# A nanobody against UPF0212 protein Mlab_0931

The target is UPF0212 protein Mlab_0931 from *Methanocorpusculum labreanum*.

Target sequence: MSDYRVTLEAGWTVKDVESVQDAIGIAVSEAGKRLHPSAKFVDVDVMNMPCPYCGKEINTALVIARTGLVGLLLSMKVFKAENPEHAVHIAKSVIGRALRDVSLSTYSVELIEGDEIAE

Starting nanobody, numbered sequentially rather than by an antibody scheme: EVQLVESGGGVVQPGGSLRLSCAASGFTIMFSAMYWYRQAAGIERELIASIDFFGSTNYVDSVKGRFTISRDNSENTMYLQMNSLRAEDTGLYYCAKGRSALGGEDPGPEDMDYWGQGTLVTVSS

Predicted structure:
């Protein structure tokens, strides 16, 4: 069994915003508030992606007709999982229970064991 | 690719001032919780200042009133203005990006996604 850090991506909708900056602020704050009571150990971050045309990092966010869509990364540690797929299942269950109306996809799974491979 | 590059360290007399810079690439500093740590010889890294997504700042008691953390979102750069420097401020100063944009209670080194290489500050006569 090993410890993993699982990161999920989420699409977050924000209403009545005029700018991408405001949409991002509200999305991060609302996600944090909804997670706090039962899953305060979940880290919330803004999703970035490389621009497919120039390669520079851009925020995964847009505003149309005062409705914002913001990509968030939701990250947590999963202890003593049998394998990475088991860790993902646990993370989706924990985060999905707190965020029942939010669609979640796997972004990454990283081993976080403290042992260095001595070679 | 994420990078954090510190600069502005150097030798200064007690009572002097320095401004450290932390240039970020591969992410937007505006939407991050950012931190300054320092490490004196033979001691573990110490969190000294933080600035979160909303611009809220916190400082360790030993630097309150002397150090100011800030950021320039247009340059994607964080700063640490250090005034009234003392010998005990000598050390290697690191900037770090937190895994959580909102920060957290008592973040430790394990709560950081990325670290810079460090910039050396020496306070001596």
């Amino acid at each position: 069994m090993s410890d993993y850090r699982v990161t999920l991506e989420a699409g977050w909708t924000v209403k009545d915003v005029e700018s991408v900056q405001d949409a991002i602020g509200i999305a991060v704050s609302e996600a944090g508030k909804r997670l706090h009571p039962s899953a305060k150990f979940v880290d919330v971050d803004v999703m970035n992606m490389p621009c497919p045309y120039c390669g520079k990092e851009i925020n995964t966010a847009l505003v149309i007709a005062r409705t914002g869509l913001v990509g968030l990364l939701l990250s947590m540690k999963v202890f003593k999982a049998e394998n990475p797929e088991h860790a993902v299942h646990i993370a989706k269950s924990v985060i999905g229970r707190a965020l029942r109306d939010v669609s979640l996809s796997t972004y990454s799974v990283e081993l976080i064991e403290g042992d260095e491979i001595a070679e | 690719e994420v990078q954090l590059v510190e600069s502005g360290g150097g030798v200064v007399q007690p009572g002097g001032s320095l401004r450290l810079s932390c240039a970020a690439s591969g992410f937007t500093i505006m939407f991050s919780a950012m931190y300054w740590y320092r490490q004196a010889a033979g001691i573990e890294r110490e969190l000294i200042a933080s600035i979160d997504f909303f611009g809220s700042t916190n400082y360790v008691d030993s630097v309150k009133g002397r150090f100011t953390i800030s950021r320039d979102n247009s340059e994607n750069t964080m700063y640490l203005q250090m005034n009234s420097l003392r010998a005990e401020d000598t050390g290697l100063y690191y900037c770090a990006k937190g895994r959580s944009a909102l920060g957290g209670e008592d973040p430790g080194p394990e709560d950081m996604d990325y670290w810079g290489q460090g910039t050396l500050v020496t306070v001596s006569s």

All structures and binding outcomes here are computed predictions, not measurements.

## CDR3 beside the target's acidic strand

The predictions place G103R with G104R above the starting design. Neither CDR3 glycine has a lasting contact, whereas the new Arg104 forms a salt bridge with target Asp43 and hydrogen-bonds to the backbone of target Phe41. Arg103 finds no partner, so Arg104 looks the likelier contributor, though the two are not separated. Both enter the baseline, the design on which the next variant is built.

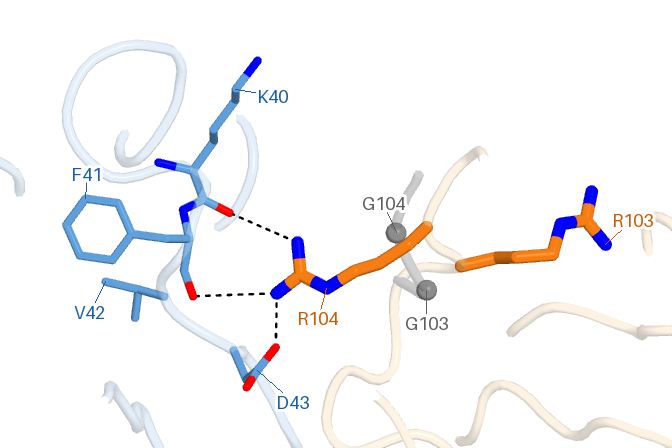
G104R and G103R near target Lys40 to Asp43, with old side chains in gray, new ones in orange and target residues in blue. These views use one predicted model apiece and draw its polar contacts as dashes; the text follows the consensus of the predictions, so the two can differ.

F54G, S56T and D113S together give a predicted improvement. Binder Asp113 sits close to target Asp45, and serine plausibly relieves the repulsion between them. In CDR2, Phe54 only grazes target Ser29, and neither Gly54 nor either residue at 56 holds a contact. The credit cannot be divided, and all three are carried forward.

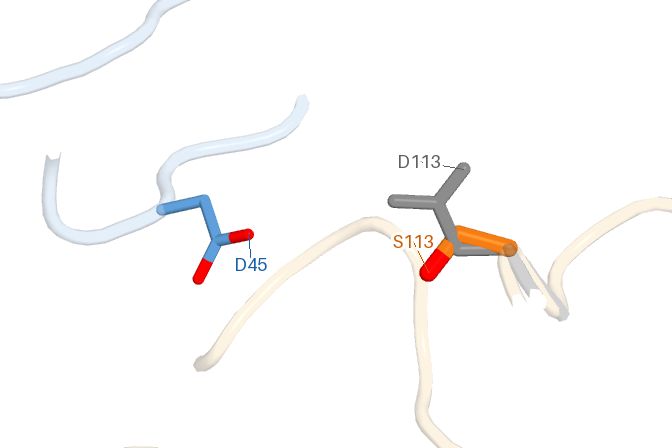
D113S beside target Asp45.

With R99S and L102N, predicted binding strength shrinks sharply. In the baseline, binder Arg99 lies against target Arg5 and Asp43, while binder Leu102 covers target Val28 and Val44. The variant cannot be placed reliably, but shortening one side chain and making the other polar presumably sacrifices that packing. Neither is kept.

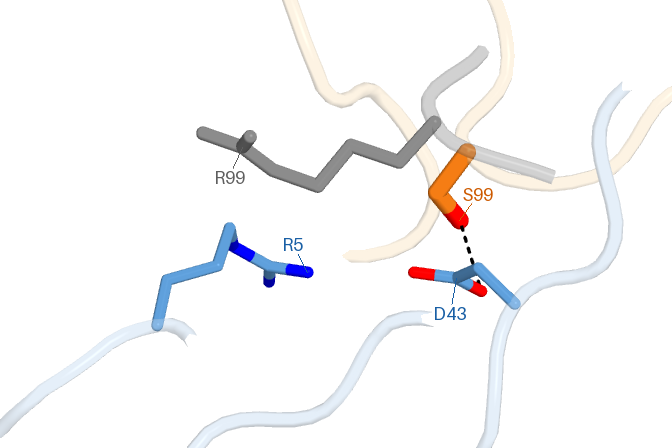
R99S with target Arg5 and Asp43.

For G54F, R103G and R104G, which restore three starting residues, predicted binding is lower. Phe54 again brushes target Ser29, and position 103 stays free. Removing binder Arg104 costs the salt bridge to target Asp43, packing against Phe41 and hydrogen bonds to the Lys40 and Phe41 backbone. Binder Ser100 also loses its bond to the backbone of target Val44. New contacts with target Ile117 and Glu119 apparently do not compensate, and the baseline stands.

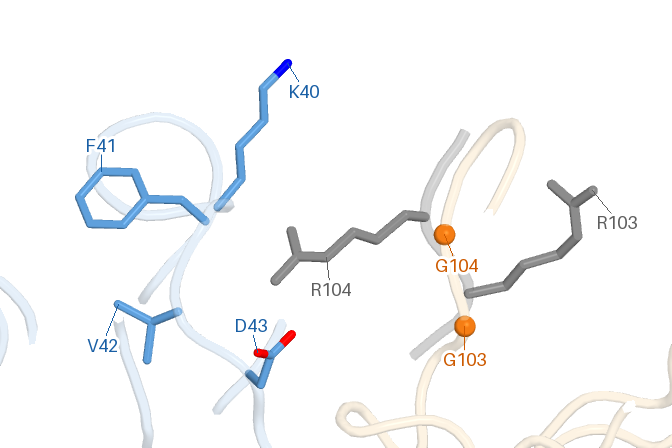
R104G and R103G with target Lys40, Phe41, Val42 and Asp43.

## The target helix and neighboring strands

The affinity of the F31S, F53Y and R104N variant is estimated to be close to the baseline's. In CDR1, Phe31 rests on target Gln21 and Ile24, whereas Ser31 meets target Val46 and hydrogen-bonds to Asn59. Binder Tyr53 covers target Gly25 and Val28 as phenylalanine does. Asn104 loses the arginine's contacts, while binder Thr28 picks up target Asn48, Glu57 and Ile58. Gains and losses may cancel, and the variant is set aside.

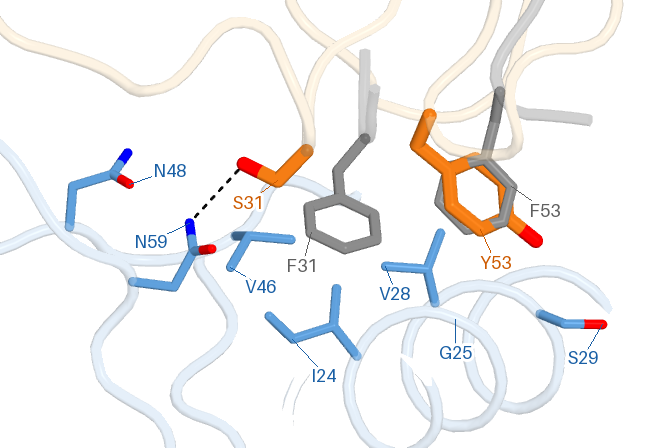
F31S and F53Y among target residues including Ile24, Gly25, Val28, Val46 and Asn59.

Modelling puts L102F far above the baseline. Leucine at this CDR3 position already spans target Val28 on the helix and Val44 on the strand. Phenylalanine keeps both and reaches target Gly32, a helical turn further along. Glycine leaves room on a helix surface, and the broad ring probably fills it. Binder Phe31 also gains contact with target Val46. Phe102 joins the baseline.

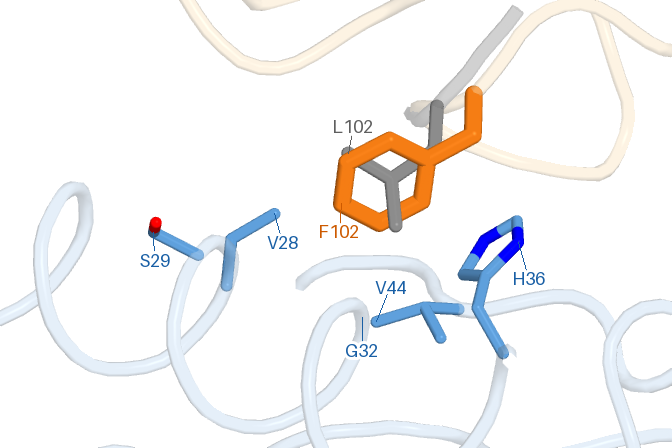
L102F with target Val28, Ser29, Gly32, His36 and Val44.

T28S, I29V and M30Q, all in CDR1, amount to a neutral change in the prediction. Ser28 preserves threonine's hydrogen bond to target Asn59, as one hydroxyl might for another, and position 29 makes no stable contact either way. Gln30 only skims target Gln21, where methionine packs, and binder Phe31 slips off target Val46. This patch seems tolerant, and the baseline is unchanged.

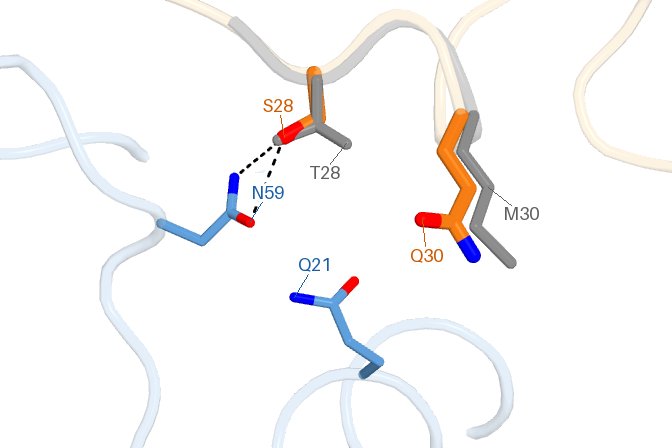
T28S and M30Q with target Gln21 and Asn59.

With R99W and F102A, computed binding strength falls steeply. Binder Trp99 lies against target Arg5 and Asp43 much as arginine does, but Ala102 loses target Val28 and Gly32 and scarcely reaches Val44. Binder Ser100 moves its hydrogen bond from the target's Val44 backbone to Asp43, and CDR1 adds contacts with target Asn48 and Asn59. The vacated hydrophobic site is the obvious suspect, although tryptophan may share the blame. Both are dropped.

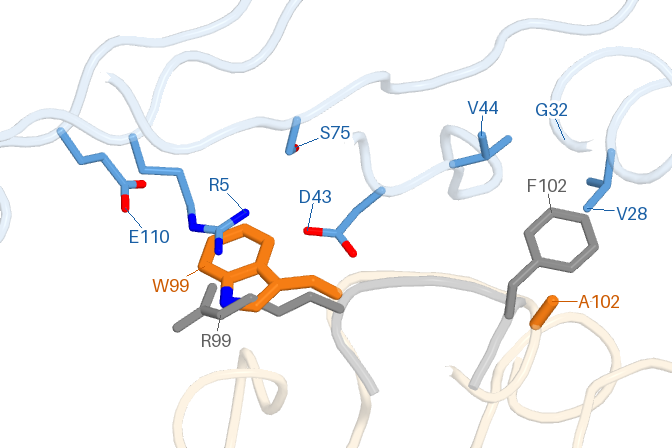
R99W and F102A with target residues including Arg5, Val28, Gly32, Asp43 and Val44.

For M30S, predicted binding holds steady. Binder Met30 leans on target Gln21, and the shorter serine makes no lasting contact, which suggests that this packing is worth little. The baseline retains methionine.

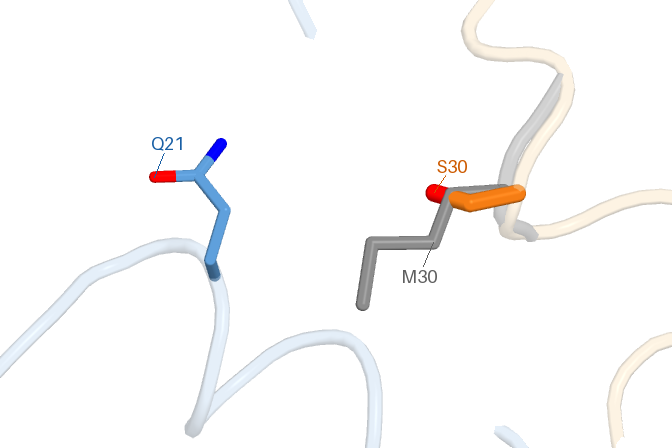
M30S beside target Gln21.

## Around target Asp43 and Val44

The R99L variant's affinity is estimated to be lower than the baseline's. Binder Arg99 sits near the like charge of target Arg5, so a neutral replacement might look helpful. Yet arginine also packs against both target Arg5 and Asp43, and leucine keeps only Asp43. That extra packing, or a positive charge beside the aspartate, seems to outweigh the repulsion. Arg99 stays.

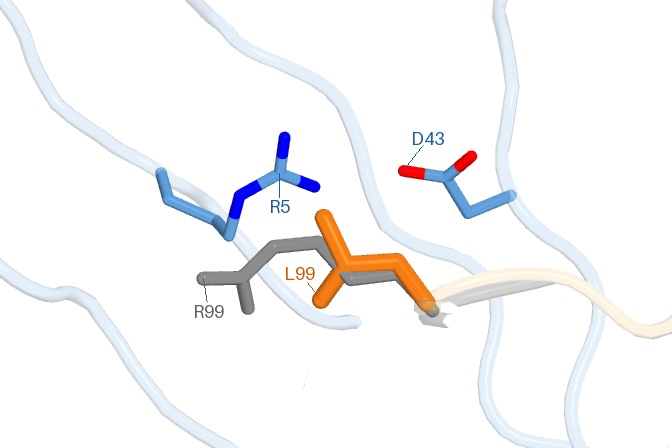
R99L with target Arg5 and Asp43.

The calculation places R104N level with the baseline. With Phe102 present, binder Arg104 only brushes target Phe41 and Asp43, so there appears to be little to lose. Asn104 still grazes that aspartate, binder Glu105 gains a salt bridge to target Lys40, and binder Met30 leaves target Gln21. Arginine is retained, although it looks dispensable in this setting.

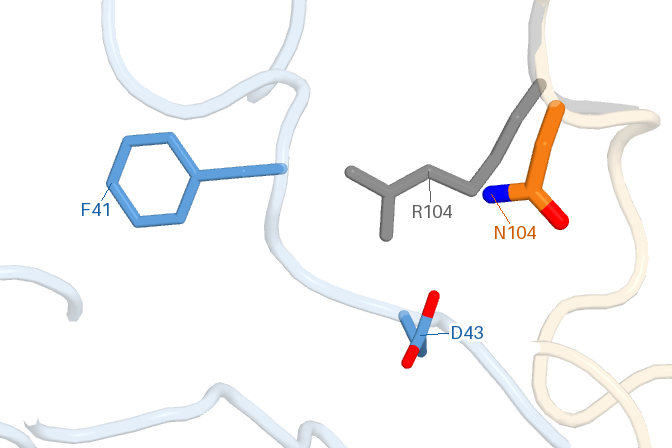
R104N with target Phe41 and Asp43.

F27L, F31W and S100Q together are a large predicted setback. In the baseline, binder Phe27 just reaches target Asn48, and binder Phe31 nestles against target Gln21, Ile24, Gly25 and Val46. Ser100 in CDR3 sits against target Asp43 and bonds to the Val44 backbone. Larger residues at 31 and 100 may crowd these sites, but there is no dependable model of the complex to show it. None is adopted.

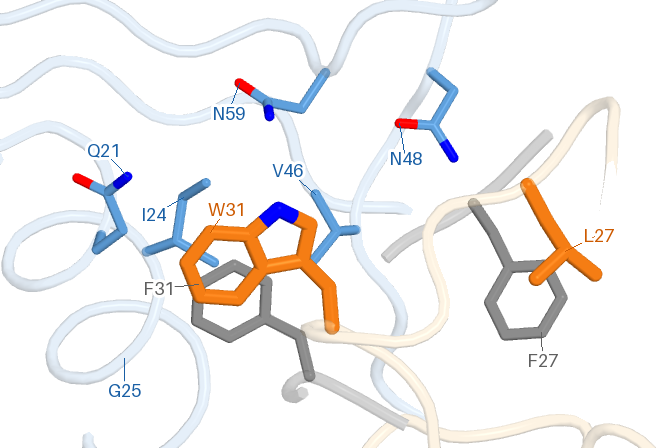
F31W and F27L with target Gln21, Ile24, Gly25, Val46, Asn48 and Asn59.

With K97A and F102T, the expected strength of binding drops greatly. Alanine cannot form binder Lys97's salt bridge to target Asp45, and the small, partly polar threonine is unlikely to cover target Val28, Gly32 and Val44 as the ring does. The variant's placement is uncertain, and either loss could dominate. The baseline keeps both residues.

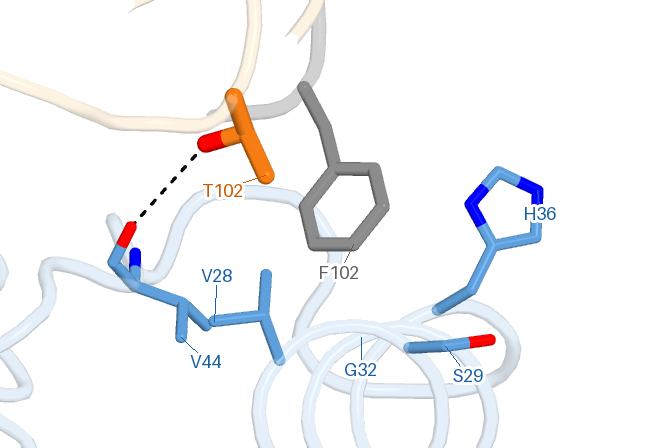
F102T with target Val28, Ser29, Gly32, His36 and Val44.

For S100M, modelled binding is much lower. Binder Ser100 fits against target Asp43 while hydrogen-bonding to the Val44 backbone, and with methionine no convincing arrangement emerges. A long side chain probably prevents CDR3 from lying this closely along the strand. Serine remains.

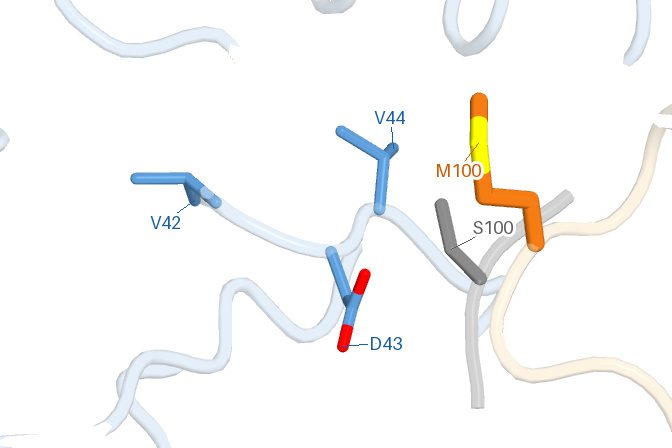
S100M with target Val42, Asp43 and Val44.

The affinity of the S100K and R104V variant is estimated to be far below the baseline's. Binder Lys100 makes a salt bridge with target Asp43 and bonds to the backbone of target Lys40 and Val42, but gives up serine's bond to Val44. Val104 loses arginine's light contacts. The binder's aromatics also shift: Phe31 trades target Val46 for Asn59, Phe53 trades target Val28 for Ile24, and Phe102 leaves target Gly32. Since position 104 tolerates asparagine, lysine is the likelier cause, perhaps buying local bonds at the expense of the overall fit. Neither is kept.

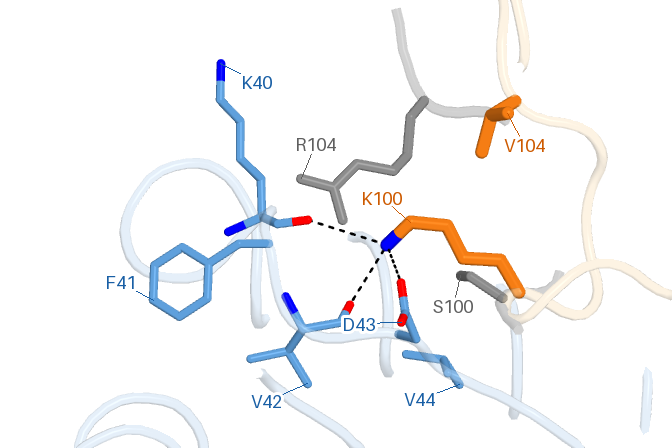
S100K and R104V with target Lys40 to Val44.

## The whole interface

The best design overall is the L102F variant, which also carries F54G, S56T, G103R, G104R and D113S. It is predicted to bind far better than the starting nanobody, and its interface is modelled with confidence.

Final sequence: EVQLVESGGGVVQPGGSLRLSCAASGFTIMFSAMYWYRQAAGIERELIASIDFGGTTNYVDSVKGRFTISRDNSENTMYLQMNSLRAEDTGLYYCAKGRSAFRREDPGPEDMSYWGQGTLVTVSS

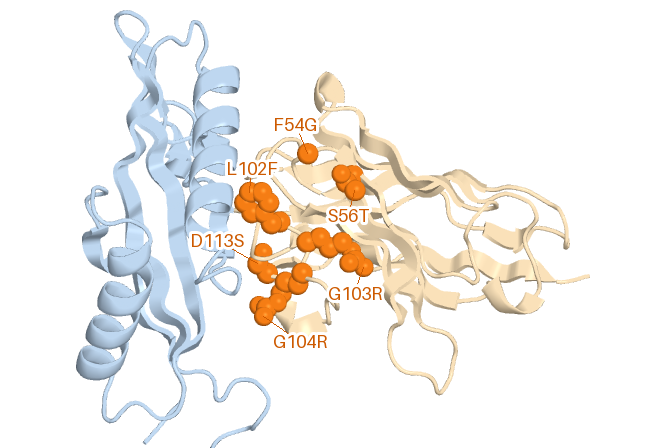
The final complex, with the target in pale blue, the binder in pale orange and side chains that differ from the start as orange spheres.

The predictions favor a binder that covers the target's helix with aromatic rings while laying CDR3 along the strand from Asp43 to Asp45. The clearest preference is for phenylalanine at binder position 102, over target Val28, Gly32 and Val44. Binder Phe31 and Phe53 extend the helix coverage, though serine and tyrosine there are tolerated in one combination.

Along the strand, the predictions favor a small serine at binder position 100, bonded alongside Ala101 to the backbone of target Val44, and arginine over leucine at 99. Positive or neutral residues appear to suit the target's aspartates, as with binder Lys97, Arg104 and Ser113, although none is shown to help on its own. Binder positions 28 to 30 are forgiving, as is 104 once Phe102 is present.

The changes to avoid, on these predictions, are long side chains at binder position 100, removing Arg99 merely because a like charge is nearby, and probably small or polar residues at 102 or an acidic residue facing target Asp45.